# A minibinder for the SIS domain of glutamine--fructose-6-phosphate aminotransferase

The binder covers a largely hydrophobic surface of helices, strands and loops on the SIS domain of glutamine--fructose-6-phosphate aminotransferase [isomerizing] from *Symbiobacterium thermophilum*. It is a 65-residue minibinder that meets this surface with its first and third helices. All structures and binding outcomes here are computer predictions, not measurements.

Target sequence: AAEALAGHDDVFFIGRNLDYAVALEAQLKLKEISYIHAEAYAAGELKHGPLALITDGVPVVALNTQPDLAEKTISNIQETRARGAFVLGLAQEGDEETARHCDRIFYLPRTHRLLTPALAVIPMQLLAYYAATARGTDVDKP

Starting binder: DKYSDEDKRIVKWMMKNVIELARLIGGKKVKEYIRRAYRIKKNAKNLIDFLIKMEEATTEYLKSQ

Folding the sequences together gives this model.
């Protein structure tokens, strides 16, 4: 899965409302790691400019854990995929609708909504890092 | 026990996933990160403390790469 993302040094995070706050946190932490270009966008802002930055194969990490916003976020996932992005979705267990629209899905356990940001940001950073750095991994093995 | 049954489920899920992802990422600090994760699981005061410390450990691991 991550090998399909090889060749890109950038990663985009998208999310709405609370999920956007988590996306921003992930962006800030990954920017502290040299050579990875990470940007977070509110999913509703994609049409106002960032879609031009989405090129074929670019990894997009889409966080969709808020059921009342899920359909809107899925629409944004579809927009990025139409531009050729590889979308890794982070969604709560049982959210098959989000999974159907992503290239890969990573399920989060269901828990209190206020705890979800802390729970999500940890695997999100690892997943984004792996996706952004996986190109040539077999060549660079020690 | 410092974790409720629900909190234990979350901690177990987190441990499984960070270890699996760290092994995929690899790098010179991967074993140290995994050992630190187990230490945090053992020593954290509660779920929130666990998550805070895990986030810090993860950021430091990725920075070291």
């Amino acid at each position: 899965a991550a090998e399909a993302l090889a060749g890109h040094d950038d990663v985009f995070f998208i999310g709405r409302n609370l999920d956007y706050a988590v996306a921003l946190e992930a962006q800030l932490k990954l920017k502290e790691i040299s050579y990875i270009h990470a940007e977070a966008y509110a999913a509703g802002e994609l049409k106002h400019g960032p879609l031009a930055l989405i090129t074929d194969g670019v990894p997009v990490v889409a966080l969709n854990t808020q059921p009342d916003l899920a359909e809107k976020t899925i629409s944004n996932i579809q927009e990025t995929r139409a531009r050729g992005a590889f979308v890794l979705g982070l969604a709560q267990e049982g959210d098959e609708e989000t999974a159907r629209h992503c290239d890969r899905i990573f399920y989060l356990p269901r828990t209190h909504r206020l705890l979800t940001p802390a729970l999500a940001v940890i695997p999100m950073q690892l997943l984004a890092y792996y996706a952004a750095t996986a190109r040539g991994t077999d060549v660079d093995k020690p | 026990d410092k974790y409720s049954d629900e909190d234990k489920r979350i901690v177990k899920w987190m441990m499984k996933n960070v270890i699996e992802l760290a092994r995929l990422i690899g790098g010179k600090k991967v074993k140290e990160y995994i050992r630190r994760a187990y230490r945090i699981k053992k020593n954290a005061k509660n779920l929130i403390d666990f998550l805070i410390k895990m986030e810090e450990a993860t950021t430091e691991y990725l920075k070291s790469q």

Each trial makes one or more swaps in the running best, which is initially the starting binder.

## Trial 1: K63V

The binder's Lys63, near the end of helix 3, forms a salt bridge with the target's Glu32. With valine there, computed binding goes up slightly, and the swap is kept. Val63 still touches Glu32, and the binder's Thr59 now rests against the target's Lys29. The salt bridge appears dispensable.

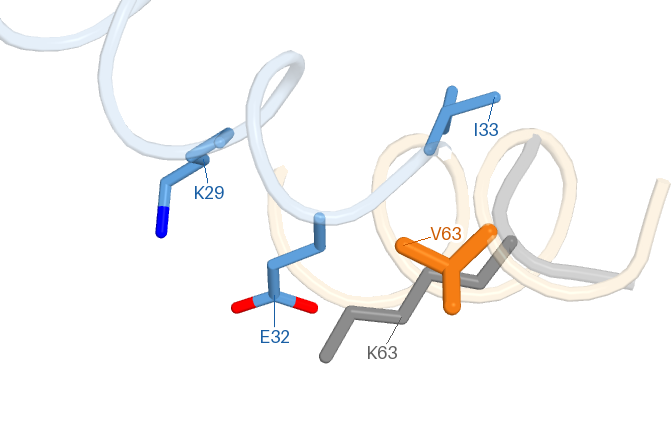
K63V beside the target's Lys29, Glu32 and Ile33, with the old side chain gray, the new one orange and target residues blue. Each close-up shows one of several predicted models, with close polar atoms joined by dashes; the discussion ignores those that don't recur across predictions.

## Trial 2: L21Y

Leu21, in binder helix 1, sits against the target's Pro123, Leu126 and Leu127. Tyrosine is predicted to impair binding, so leucine stays. The ring reaches the target's Phe106 but leaves Pro123, and the binder's Thr59 loses its hydrogen bond to the target's Gln125. This nonpolar patch probably accommodates leucine more easily than a larger ring bearing a hydroxyl.

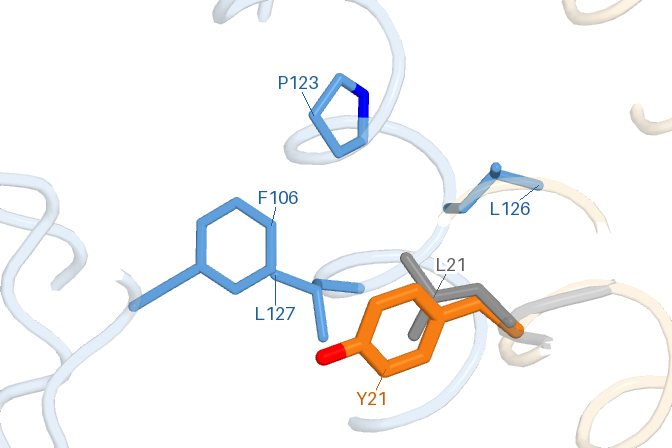
L21Y with the target's Phe106, Pro123, Leu126 and Leu127.

## Trial 3: Y61I

Tyr61, in binder helix 3, leans on the target's Leu126. Isoleucine is strongly disfavored by the calculation and is dropped. The binder can no longer be placed reliably, so there are no new contacts to interpret. A shorter, branched side chain may fail to fill the space the ring occupies.

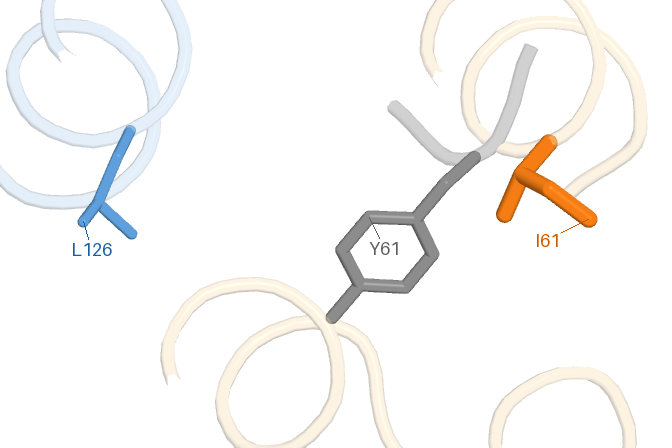
Y61I next to the target's Leu126.

## Trial 4: D1G

Asp1, at the binder's N-terminus, has no lasting contact with the target. The glycine variant is a slightly better predicted binder and becomes the running best. Gly1 does not engage the target either, so contacts do not explain the gain.

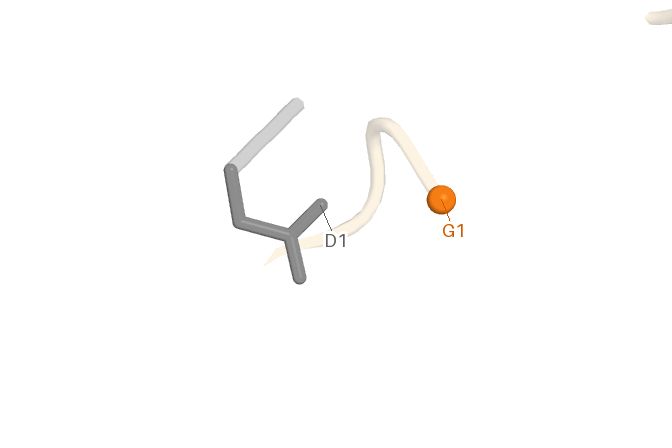
D1G, with the old binder laid onto the new pose and no target residue near enough to draw.

## Trial 5: R35K, N43E and V63K

Arg35 and Asn43, in binder helix 2, make no consistent target contact, while the binder's Val63 touches the target's Glu32. Computed binding probably goes down with these swaps, and none is kept. Lys35 and Glu43 remain off the interface, and Lys63 meets the target's Ile33 without recovering its salt bridge. The binder's Thr59 loses its hydrogen bond to the target's Gln125, which may contribute, but no single swap can be blamed.

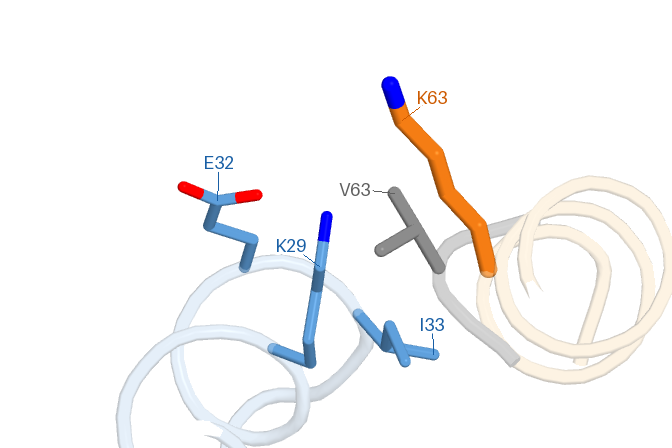
V63K with the target's Lys29, Glu32 and Ile33.

## Trial 6: L62N

Leu62, in binder helix 3, nestles among the target's Gln125, Leu126 and Tyr129. With asparagine the modelled interface deteriorates sharply, and leucine is retained. Asn62 hydrogen-bonds to the target's Lys29 and Gln125, but the binder shifts and its Arg9 loses a hydrogen bond to the backbone of the target's Arg110. The new polar bonds seem a poor substitute for hydrophobic packing.

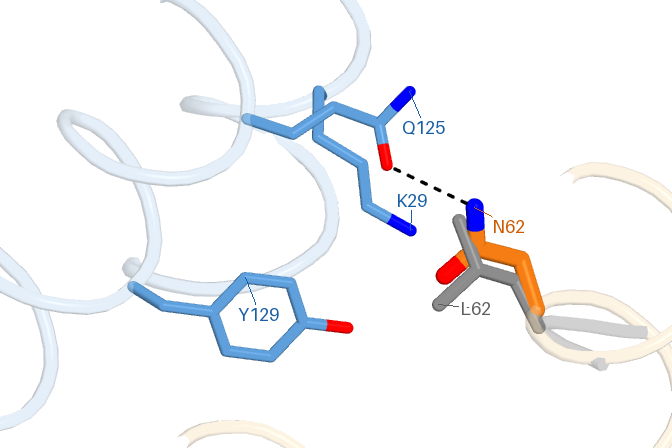
L62N near the target's Lys29, Gln125 and Tyr129, with the old binder laid onto the new pose.

## Trial 7: I48V

Ile48, in binder helix 3, only grazes the target's Leu115. Valine leaves computed binding about level, and the running best stands. Val48 brushes the same residue, which suggests that the extra carbon of isoleucine adds little.

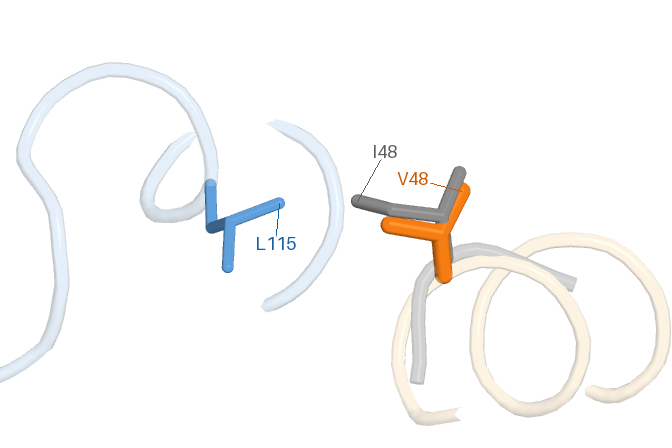
I48V beside the target's Leu115.

## Trial 8: W13I

Trp13, in binder helix 1, lies across the target's Phe106, Leu108 and Pro109. Isoleucine is predicted to improve binding greatly and is carried forward.

Ile13 itself touches only Pro109, but other helix 1 residues gain partners. The binder's Arg9 forms a salt bridge with the target's Glu93, its Asn17 hydrogen-bonds to the backbone of the target's Tyr107, and its Glu20 meets Phe106. Removing the bulky indole plausibly lets the helix settle better along the target's strand.

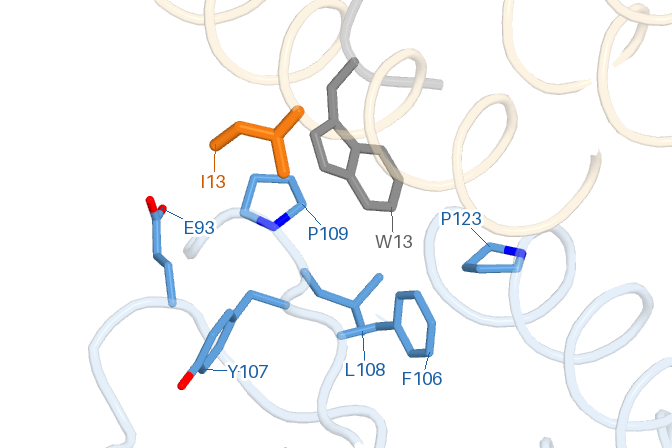
W13I with the target's Glu93, Phe106, Tyr107, Leu108, Pro109 and Pro123.

## Trial 9: Q65I

Gln65, the binder's C-terminal residue, rests on the target's Tyr129. The calculation has no real preference between it and isoleucine, so glutamine remains. Ile65 makes the same contact, and added hydrophobicity apparently offers little at this chain end.

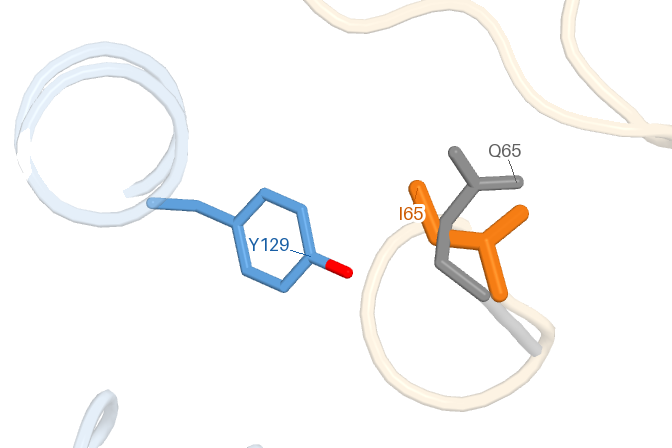
Q65I against the target's Tyr129.

## Trial 10: V63K

In the running best, the binder's Val63 now touches the target's Ile33. Restoring lysine on its own leaves predicted binding essentially unchanged, and valine stays. Lys63 also contacts Ile33, with no salt bridge. Together with the small effect in trial 1, this suggests that the choice between these residues matters little.

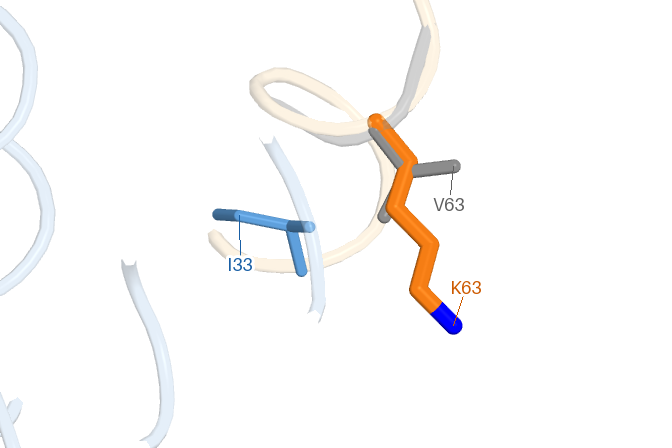
V63K beside the target's Ile33.

## Trial 11: M14S, N17L and K29N

In binder helix 1, Met14 contacts the target's Leu119 and Ile122, and Asn17 bonds to the backbone of the target's Tyr107. The binder's own Lys29, in a loop, has no stable target partner. The modelled interface improves slightly, and all three swaps enter the running best.

Ser14 only skims the target's Pro109 and Leu119, and Asn29 stays out of contact. Leu17 trades the hydrogen bond for packing against the target's Phe106, Leu108 and Pro123, a surface that Trp13 covers in the starting binder. This may offset the loss of the methionine, although the swaps are not tested separately.

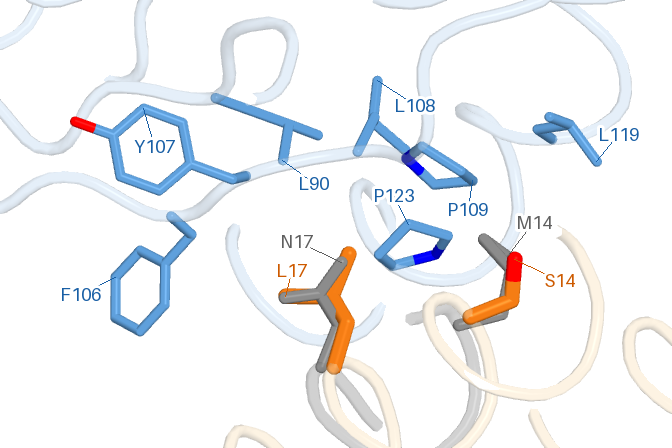
N17L and M14S with target residues including Phe106, Tyr107, Leu108, Pro109, Leu119 and Pro123.

## Trial 12: E55N, T59K and L62S

These swaps all lie in binder helix 3. Glu55 forms a salt bridge with the target's Lys29, hydrogen-bonds to its Gln125 and touches its Ile122. Thr59 bonds to the same lysine, while Leu62 contacts the target's Ile33, Gln125, Leu126 and Tyr129. The variant is a poorer predicted binder and is set aside.

Asn55 keeps the bond to Gln125 but not the salt bridge, Lys59 puts a positive charge beside the target's lysine, and Ser62 hardly reaches Ile33 and Tyr129. Less favorable charges and thinner packing could both contribute.

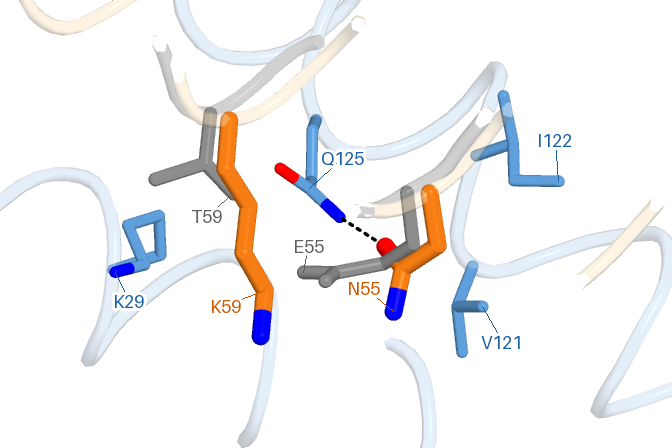
E55N and T59K with the target's Lys29, Val121, Ile122 and Gln125.

## Trial 13: E55T

This swap changes only the binder's Glu55, the partner of the target's Lys29, Ile122 and Gln125. Computed binding goes down steeply, so glutamate is retained. No dependable bound arrangement emerges. Threonine is uncharged and probably too short to keep the bond to Gln125, which asparagine preserves in trial 12, albeit alongside other swaps.

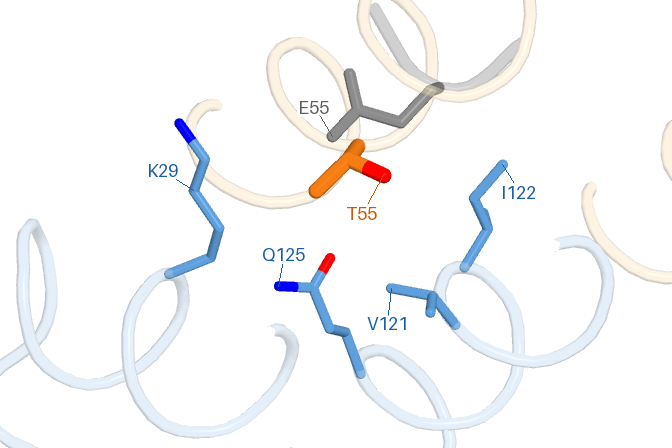
E55T with the target's Lys29, Val121, Ile122 and Gln125.

## Trial 14: I10F

Ile10, in binder helix 1, fits against the target's Pro109 and Leu119. Phenylalanine is predicted to impair binding severely and is not adopted. Phe10 keeps those partners and adds the target's Thr111 and Leu115, yet the binder's Glu55 and Thr59 lose their respective hydrogen bonds to the target's Gln125 and Lys29. The ring may act as a wedge, gaining local contact while disturbing helix 3.

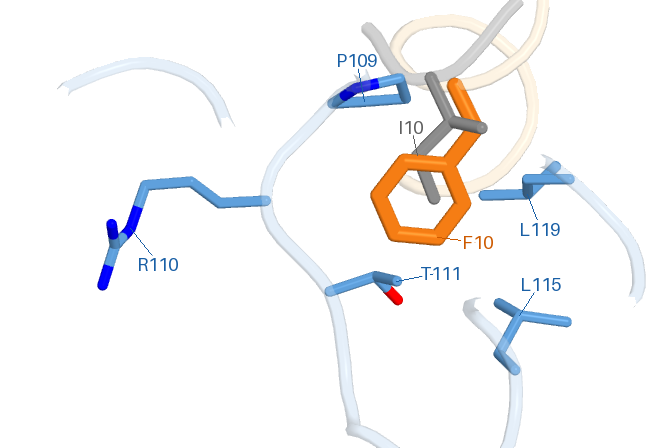
I10F among the target's Pro109, Arg110, Thr111, Leu115 and Leu119.

## Trial 15: I13E, L17W and V63W

The binder's Ile13 touches the target's Pro109, its Leu17 covers the target's Phe106, Leu108 and Pro123, and its Val63 meets the target's Ile33. The combination is heavily disfavored by the calculation, and the running best stands.

Glu13 remains on Pro109. Trp17 reaches the target's Leu90 and bonds to its Tyr107 backbone, while Trp63 bonds to the backbone of the target's Lys29. Meanwhile the binder's Ile10, Val18 and Glu20 part from the target's Pro109, Leu126 and Phe106, respectively. A charge against proline or crowding by tryptophan could be responsible, but the effects cannot be separated.

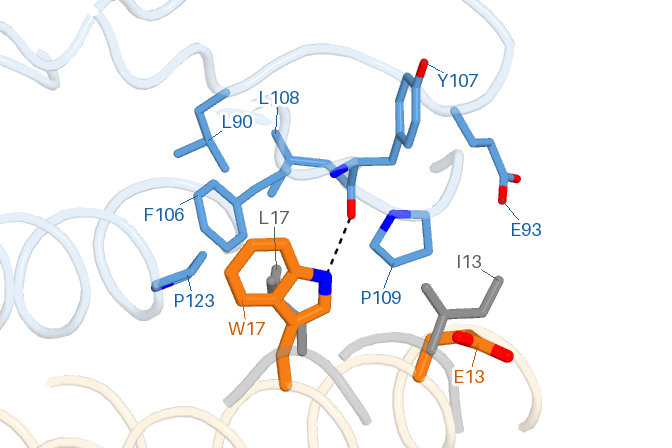
L17W and I13E with target residues including Leu90, Phe106, Tyr107, Pro109 and Pro123.

## The overall best design

The best design comes from trial 11 and carries D1G, W13I, M14S, N17L, K29N and K63V. It is a far better predicted binder than the start, with a confidently modelled interface, and W13I is the largest step.

Final binder: GKYSDEDKRIVKISMKLVIELARLIGGKNVKEYIRRAYRIKKNAKNLIDFLIKMEEATTEYLVSQ

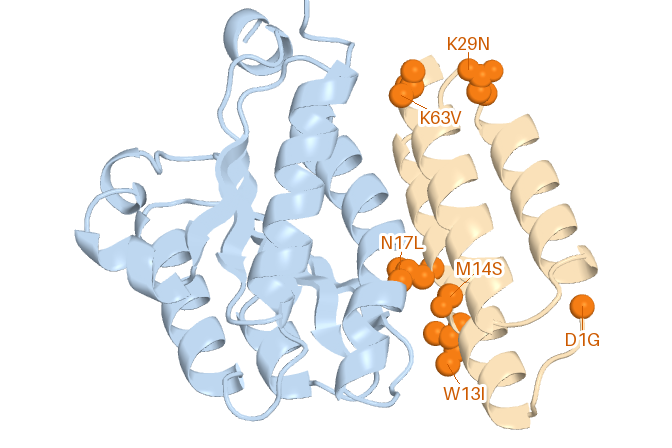
The whole final complex, with the target pale blue, the binder pale orange and side chains that differ from the start as orange spheres.

## What this target wants from a binder

The predictions favor medium-sized aliphatic side chains along binder helix 1: isoleucine at 10 and 13 by the target's Pro109, and leucine at 21 over its Pro123, Leu126 and Leu127. Leucine at binder position 17 fits this pattern, though its support comes from a combined trial. On helix 3, they favor Tyr61 and Leu62 against the target's Leu126, and glutamate at 55 to pair with the target's Lys29 and Gln125. Binder positions 1, 48, 63 and 65 respond little to the single swaps tried.

The calculation argues against large rings at binder positions 10, 13 and 21, threonine at 55, isoleucine at 61 and small polar residues at 62. A positive charge facing the target's Lys29 may also be unhelpful. Extra contacts from one side chain appear less valuable than a fit that keeps both helices seated.